The target is the CRISPR-associated endoribonuclease Cas2 from a Thermoprotei archaeon: MRVVVVFDIPVGYDWLRDELRERLKDFGGVFLQRSVYEIECDWSVFEKLLRVVESVLRKGAGRVDFIFPCGKCYSGIRVIGGELD

The starting design is a 92-residue minibinder: GSKRLSATLIRLQVDFLFAAAEAGDEDNLQQLLDYLRNDVSRDDRGDRDEFVRQLRRRAPGASADDAQRLWDMLFDPGVSPAAILAFLRAIQ

Co-folded model of the target and the binder:
Amino acid sequence: MRVVVVFDIPVGYDWLRDELRERLKDFGGVFLQRSVYEIECDWSVFEKLLRVVESVLRKGAGRVDFIFPCGKCYSGIRVIGGELD
Amino acid sequence: GSKRLSATLIRLQVDFLFAAAEAGDEDNLQQLLDYLRNDVSRDDRGDRDEFVRQLRRRAPGASADDAQRLWDMLFDPGVSPAAILAFLRAIQ
Repeated sequence: MRVVVVFDIPVGYDWLRDELRERLKDFGGVFLQRSVYEIECDWSVFEKLLRVVESVLRKGAGRVDFIFPCGKCYSGIRVIGGELD
Repeated sequence: GSKRLSATLIRLQVDFLFAAAEAGDEDNLQQLLDYLRNDVSRDDRGDRDEFVRQLRRRAPGASADDAQRLWDMLFDPGVSPAAILAFLRAIQ
């Protein structure tokens, strides 16, 4: 399944933001944009990711949102800016 | 299976179920069913009660009996994804 991970870590917690990014990459996270990653995983892997994310957030502050787009919705994403013809 | 769920995981899974039903996404639903049916204990009363609570929060018109029936359907390998999607649409 596809999971989009959006996080907001307060100023002053850069070490925590860095740790969160590294843990998302460990689970196969792909950078979409600032504070936004996507992961393709099953529910067994997602359960482990959730535990890790909760552990990271307990060390400080912030929030993480998980979005589970359907295949049609994900295929429909349109990007504006960032790249030129 | 023998795994327990967490309250946070149950909330996310309830939201996922209704998103799958709205989209008609049997493939995504099947991935959740495989996880629940293979890895998770169906007999944990705490998880069942939390699932009922989260389902009724997400679908206020659903009865506790509807939520308990959906729990049983999710763990029953004889129940197809299509039947679960139809049930979710009916209780919404």

The site on the target includes the helical residues Trp43, Ser44, Phe46, Glu47, Leu50 and Glu54, the strand residues Met1 and Cys41, and the loop residues Phe68, Pro69 and Cys70. The binder faces it with two helices and adjoining loops. Below, Met1 and all residues numbered above 40 belong to the target, and the rest to the binder.

All structures and binding outcomes here come from computer prediction, not from measurement. Each mutant is made from, and compared with, the incumbent, meaning the best design so far. At first that is the starting design.

Problem. What follows from changing Leu9 to Pro and Ala23 to Phe, both in the binder's first helix?

Solution. The pair is predicted to be very harmful. Leu9 lies against the target's Trp43, Phe46, Glu47 and Leu50, and Ala23 against Cys70, but the mutant cannot be placed reliably. Proline may disrupt the helix and phenylalanine may crowd the target's loop. The starting design stays.

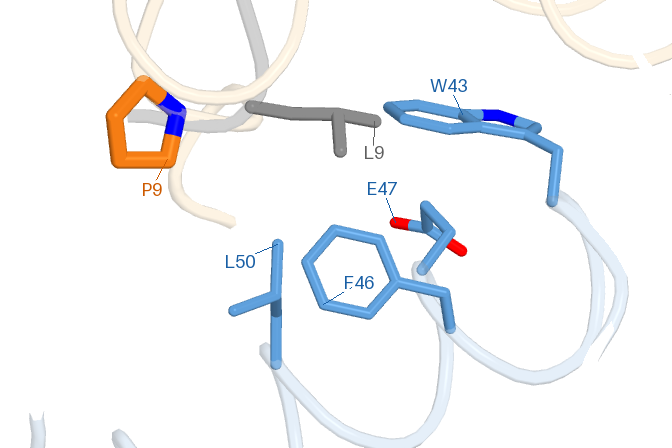
Leu9 to Pro beside Trp43, Phe46, Glu47 and Leu50, with the old side chain gray, the new one orange and target residues blue. Here and below, any dashes link polar atoms that lie close in one sampled model; the text follows the consensus of the predictions, so the two can differ.

Problem. How does the binder fare with Arg4 to Leu in the opening loop and Leu32 to Asp in the second helix?

Solution. These changes are predicted to be severely harmful, and no trustworthy complex emerges. Arg4 only grazes the target's Glu47, whereas Leu32 rests on Trp43. Putting a charge against that aromatic ring seems the likelier problem, though neither change is tested alone.

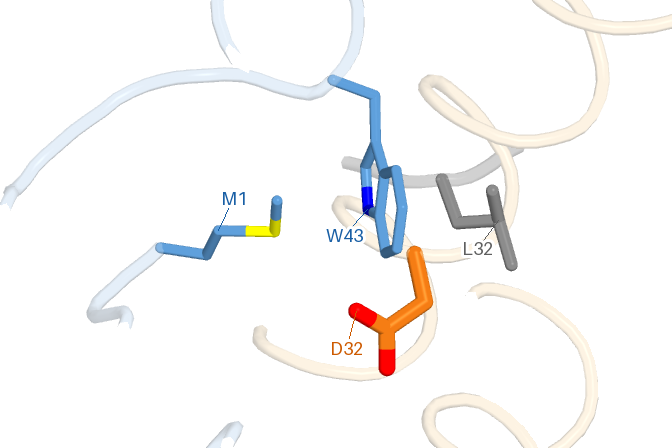
Leu32 to Asp, laid onto the earlier design's pose, near target Met1 and Trp43.

Problem. What about Leu9 to Ala with Leu32 to Met?

Solution. The mutant is again predicted to be very harmful to binding. Met32 keeps the contact with Trp43, but Ala9 falls short of Trp43 and Phe46 and only brushes Glu47 and Leu50, probably leaving a hydrophobic gap. Elsewhere Gln13 gains a hydrogen bond to Glu47, while Lys3 loses its salt bridge there and Phe16 leaves Met1.

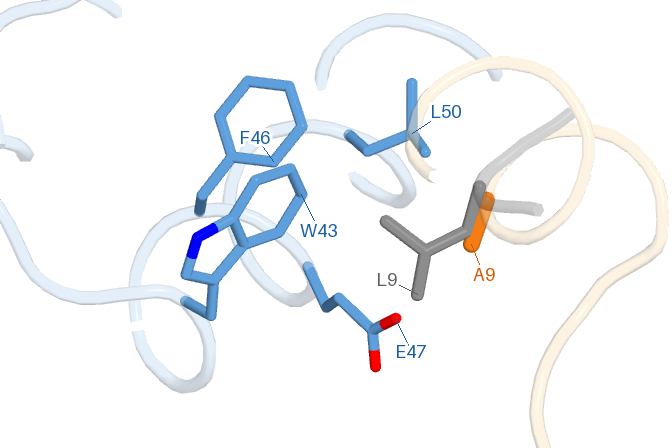
Leu9 to Ala among target Trp43, Phe46, Glu47 and Leu50.

Problem. What happens with Leu12 to Ala in the first helix and Gln31 to Ile in the second?

Solution. The prediction is that they are highly harmful, with no dependable binding position. Leu12 covers the target's Phe46, Leu50 and Phe68, a nonpolar patch that alanine is probably too small to fill. Isoleucine also cannot make the side-chain hydrogen bond that Gln31 forms with the Met1 backbone.

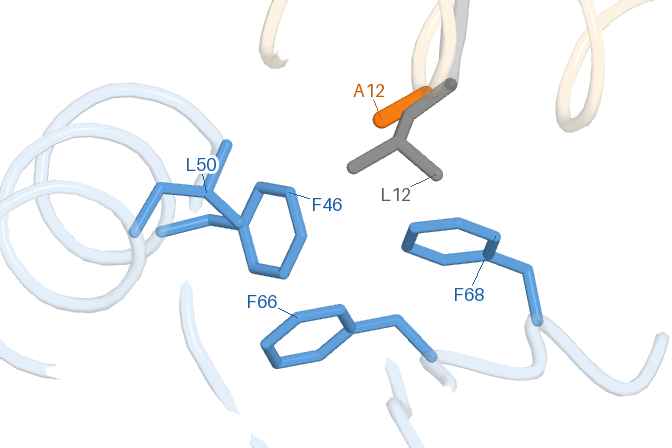
Leu12 to Ala facing target Phe46, Leu50, Phe66 and Phe68.

Problem. What is the effect of Lys3 to Asn in the opening loop, with Leu9 to Met?

Solution. This combination is predicted to be harmful, though less drastically. Met9 reaches the same target residues as leucine, but Asn3 gives up the salt bridge to Glu47 and only skims Glu47 and Arg51. The cost may come from the lost charge pair, methionine's greater flexibility, or both.

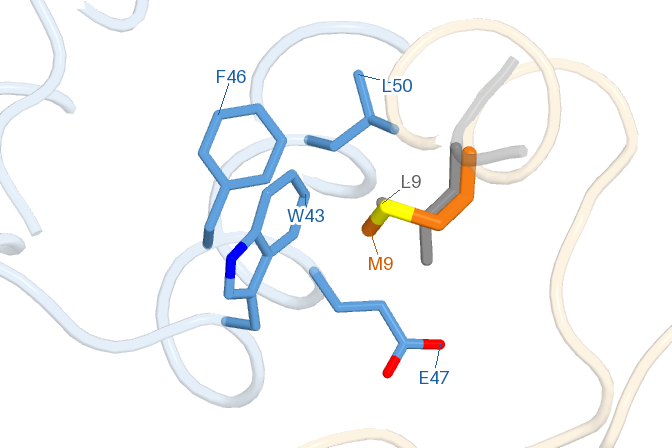
Leu9 to Met beside target Trp43, Phe46, Glu47 and Leu50.

Problem. How does Lys3 to Met fare alongside Tyr35 to Trp in the second helix?

Solution. The pair is predicted to be harmless, leaving the binder about level with the incumbent, which stays. Met3 leans on Glu47 without a salt bridge. Trp35 still covers Trp43 and Ser44 but lacks tyrosine's hydrogen bond to Glu47, and Phe16 loses touch with Met1. Those polar links appear dispensable, at least when large side chains replace them.

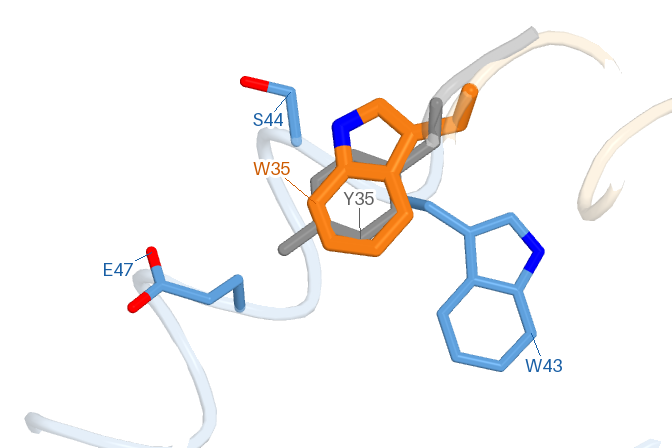
Tyr35 to Trp near target Trp43, Ser44 and Glu47.

Problem. What comes of Leu9 to Ile with Asn28 to Ser in the second helix?

Solution. Modest as they look, the changes are predicted to be very harmful. Ile9 retains Trp43, Phe46 and Leu50 but misses Glu47. Ser28 drops asparagine's faint contacts with Met1, Pro69 and Cys70, and Phe16 slips off Met1. Isoleucine's branch near the backbone may fit poorly, but these small losses do not fully explain so large a decline.

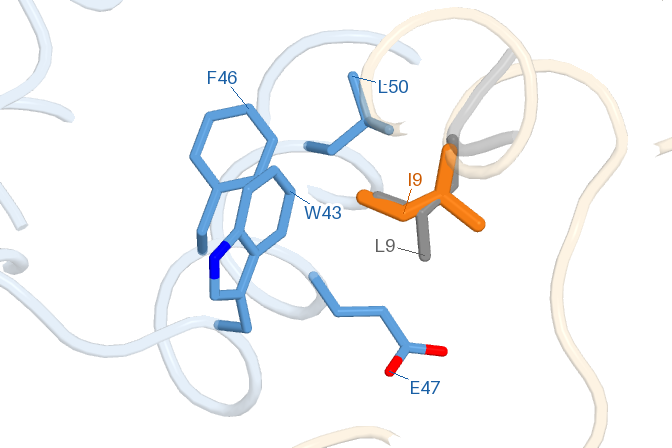
Leu9 to Ile among target Trp43, Phe46, Glu47 and Leu50.

Problem. What results from Leu12 to Val and Phe16 to Tyr, a turn apart on the first helix?

Solution. Together they are predicted to be helpful, and this mutant becomes the incumbent. Val12 keeps Phe46 and Phe68 and exchanges Leu50 for Trp43. Tyr16 meets Met1, Trp43 and Phe68 as phenylalanine does, while Gln31 loses its hydrogen bond to Met1. A compact valine may nestle better among the target's rings, though the credit cannot be divided here.

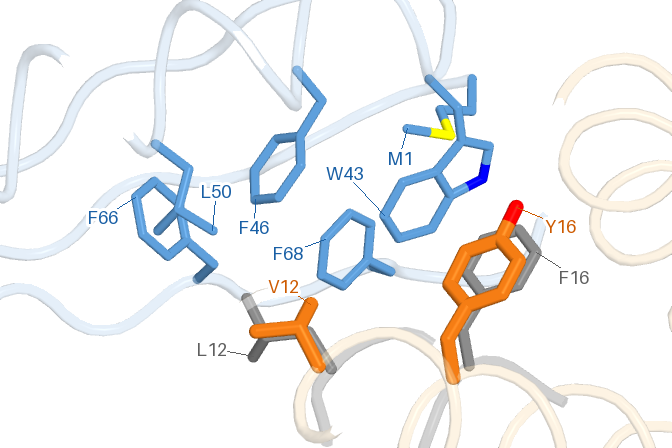
Leu12 to Val and Phe16 to Tyr against target Met1, Trp43, Phe46, Leu50 and Phe68.

Problem. On this incumbent, what do Tyr16 to Thr and Ala23 to Val do?

Solution. They are predicted to be harmful. Thr16 holds on to Trp43 but reaches neither Met1 nor Phe68, and Val23 lacks alanine's steady contact with Cys70. A short polar side chain probably cannot cover the surface that a ring spans.

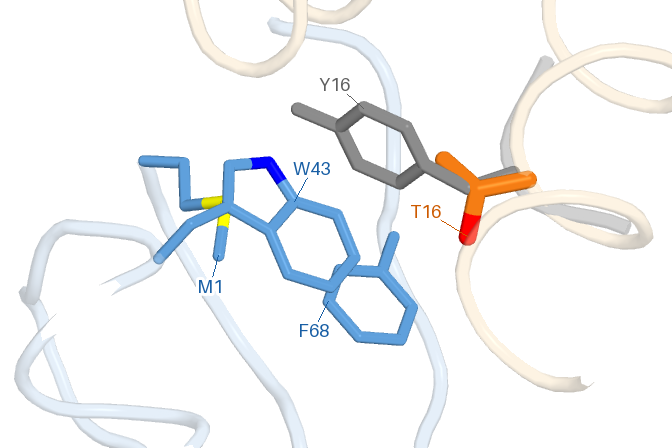
Tyr16 to Thr near target Met1, Trp43 and Phe68.

Problem. What about Tyr16 to Phe with Asp25 to Tyr, in the loop following the first helix?

Solution. Here the outcome is predicted to be strongly harmful. Phe16 keeps Trp43 and Phe68 but not Met1, and Tyr25 touches Cys70 as aspartate does. Gln31 regains its hydrogen bond, while Ala23 leaves Cys70. The contacts explain little, although a bulky ring might disturb the binder's loop.

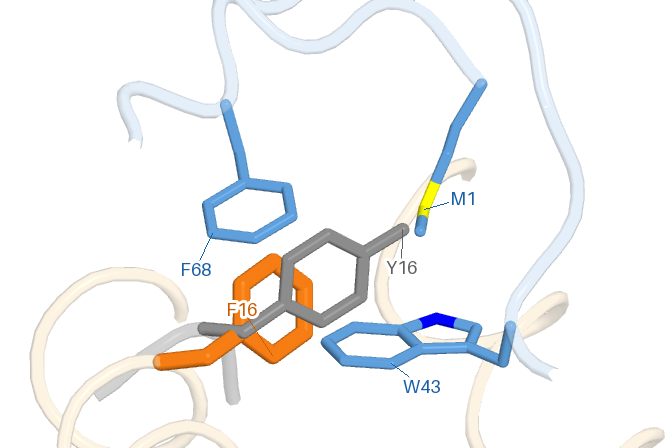
Tyr16 to Phe beside target Met1, Trp43 and Phe68.

Problem. How does the binder respond to Lys3 to Gly and Leu9 to Asp?

Solution. This mutant is predicted to be very harmful to binding. Gly3 makes no lasting contact. Asp9 forms a salt bridge with Arg51, but abandons Trp43, Phe46 and Leu50 and sits close to the similarly charged Glu47. Thr8 also leaves Leu50. New contacts from Val12 to Leu50, and from Gln13 and Tyr35 to Glu47, apparently cannot compensate.

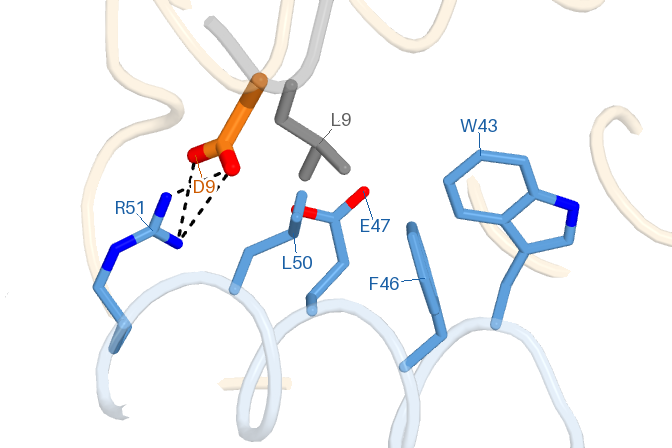
Leu9 to Asp among target Trp43, Phe46, Glu47, Leu50 and Arg51.

Problem. What is the effect of Leu9 to Ala combined with Tyr16 to Phe?

Solution. The two are predicted to be harmful. Ala9 retains only Glu47, and Phe16 gives up Met1. Val12 shifts from Trp43 to Leu50 and Ala23 leaves Cys70, although Gln31 bonds to Met1 and Tyr35 settles against Glu47. As in the earlier Ala9 mutant, lost hydrophobic contact is the likely cause.

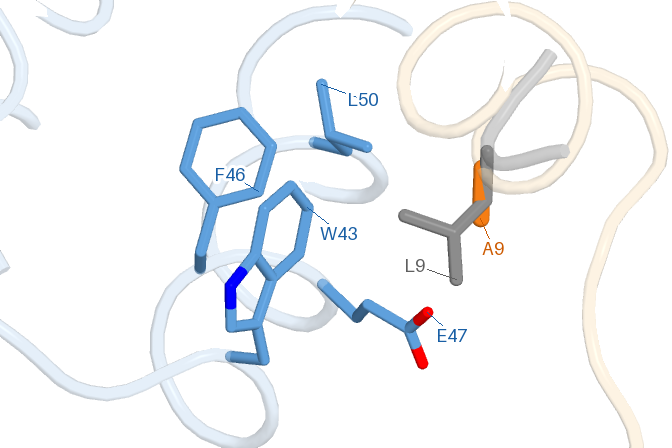
Leu9 to Ala facing target Trp43, Phe46, Glu47 and Leu50.

Problem. What happens with Leu9 to Arg and Tyr16 to Trp?

Solution. They are predicted to be severely harmful. Arg9 trades leucine's nonpolar contacts for salt bridges to Glu47 and Glu54, near the positive Arg51. Trp16 spreads onto Cys41, Asp42 and Phe46. The binder shifts, gaining contacts through Asp15, Ala19 and Gln31 but losing the Lys3 salt bridge and Thr8's hold on Leu50 and Glu54. Extra contacts need not mean a better fit.

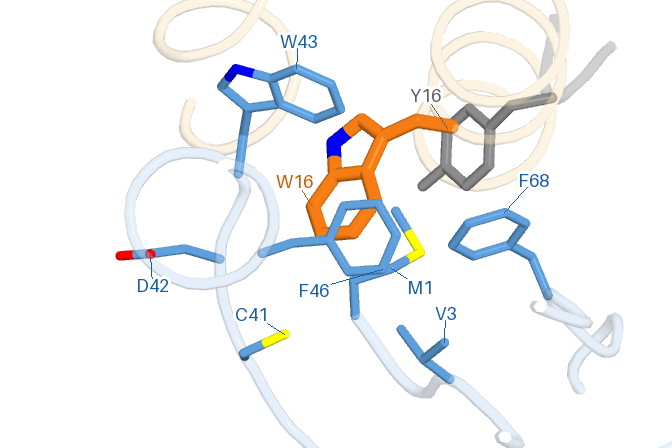
Tyr16 to Trp beside target Met1, Cys41, Asp42, Trp43, Phe46 and Phe68.

Problem. How do Gln13 to Met, in the first helix, and Tyr35 to Phe fare?

Solution. This pairing is predicted to be harmful. Met13 lies on Trp43 like glutamine, and Phe35 keeps Trp43 and Ser44 but cannot hydrogen bond to Glu47. Since the Trp35 mutant loses that bond without evident cost, the bond alone is an incomplete explanation, and Met13 may contribute.

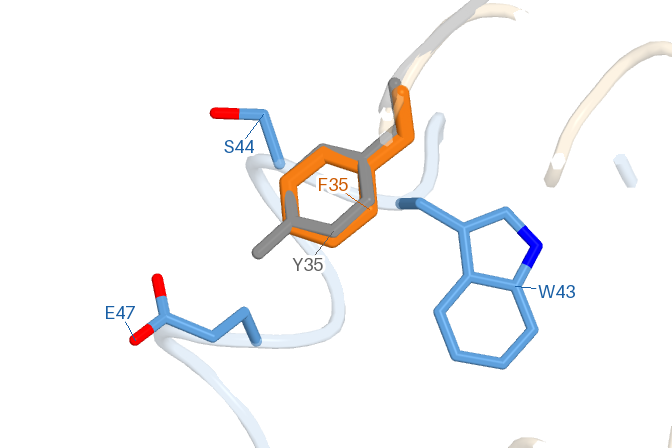
Tyr35 to Phe near target Trp43, Ser44 and Glu47.

Problem. What follows from Lys3 to Arg and Gln31 to Asp?

Solution. These changes are predicted to be harmless but bring no clear gain, so the incumbent stays. Arg3 preserves the Glu47 salt bridge and lies along that residue, while approaching the like charge of Arg51. Asp31 hydrogen bonds to the Met1 backbone, where the incumbent's glutamine makes only light contact. Gains and costs may cancel, or both may be small.

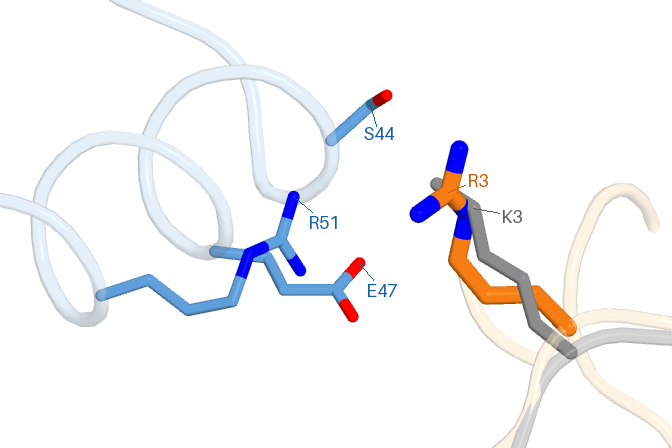
Lys3 to Arg near target Ser44, Glu47 and Arg51.

Problem. What do Asp25 to Ile and Tyr35 to Gly do?

Solution. The changes are predicted to be very harmful, and the mutant finds no convincing place on the target. Glycine removes the ring that covers Trp43 and Ser44, along with its bond to Glu47, and may loosen the helix. Replacing Asp25, next to Cys70, could add to the damage.

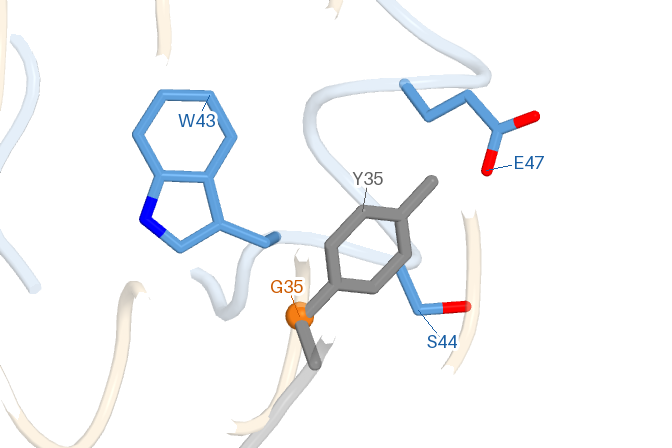
Tyr35 to Gly, laid onto the earlier design's pose, near target Trp43, Ser44 and Glu47.

Problem. What comes of Tyr16 to Phe with Ala23 to Val?

Solution. The combination is predicted to be helpful, and it becomes the incumbent. Phe16 keeps Trp43 and Phe68 while releasing Met1, Val23 only brushes Cys70, and Gln31 recovers its hydrogen bond to Met1. These contacts do not clearly account for the gain. The earlier Val23 mutant differs only in having Thr16, so phenylalanine is favored over threonine there. This result also casts suspicion on Tyr25 and Ala9 in the other Tyr16 to Phe mutants.

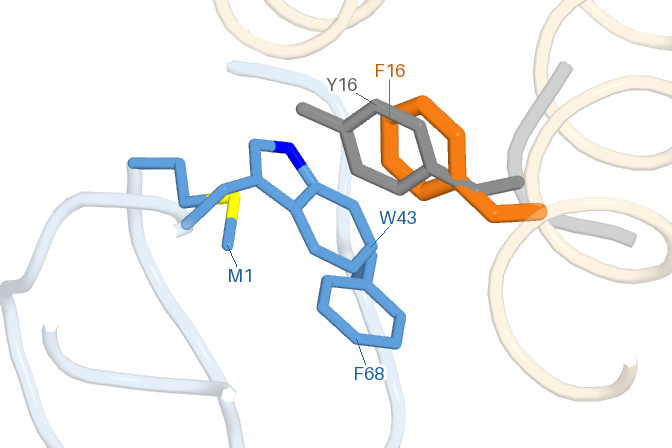
Tyr16 to Phe against target Met1, Trp43 and Phe68.

Problem. On this incumbent, what is the effect of Asp25 to Glu and Tyr35 to Asp?

Solution. They are predicted to be highly harmful, with no reliable bound arrangement. Glu25 lengthens the side chain beside Cys70 without altering its charge. Asp35 looks more damaging, since it removes the ring from Trp43 and Ser44 and would bring a negative charge toward Glu47.

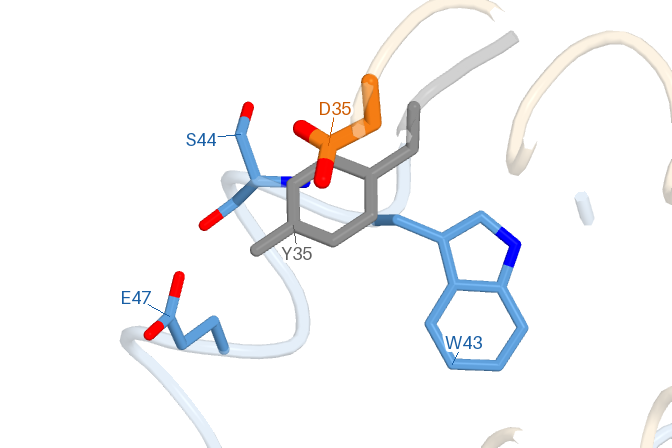
Tyr35 to Asp near target Trp43, Ser44 and Glu47.

The best design overall carries Leu12 to Val and Ala23 to Val, with position 16 back at phenylalanine. It is predicted to bind better than the starting design, through a confidently modelled interface: GSKRLSATLIRVQVDFLFAAAEVGDEDNLQQLLDYLRNDVSRDDRGDRDEFVRQLRRRAPGASADDAQRLWDMLFDPGVSPAAILAFLRAIQ

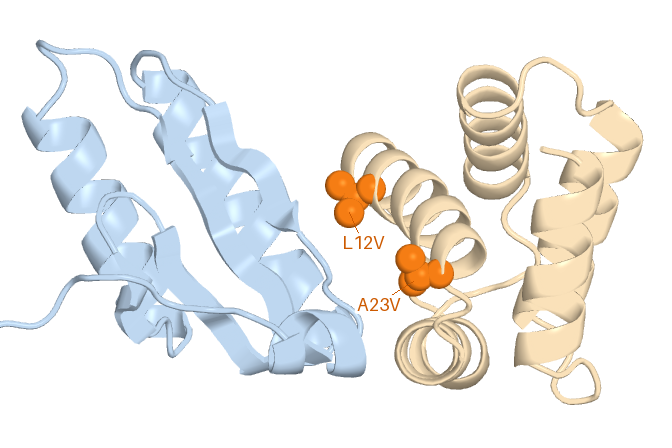
The whole final complex, with the target pale blue, the binder pale orange and side chains that differ from the start as orange spheres.

For this target, the predictions favor close hydrophobic coverage of Trp43, Phe46, Leu50 and Phe68. That means leucine at binder position 9, a compact nonpolar residue such as valine at 12, phenylalanine or tyrosine at 16, and tyrosine or tryptophan at 35, with Gln13 and Leu32 also against Trp43. Around this core, the best design links Lys3 and Tyr35 to Glu47, Thr8 to Glu54, Asn28 to the Pro69 backbone and Gln31 to the Met1 backbone. Positions 3 and 31 allow some variation.

The predictions argue against charge at 9, 32 or 35, proline at 9, and very small side chains at 9, 12 or 35. Asp25, beside Cys70, also seems best kept. Every mutant carries paired changes, so these preferences for single positions remain inferences.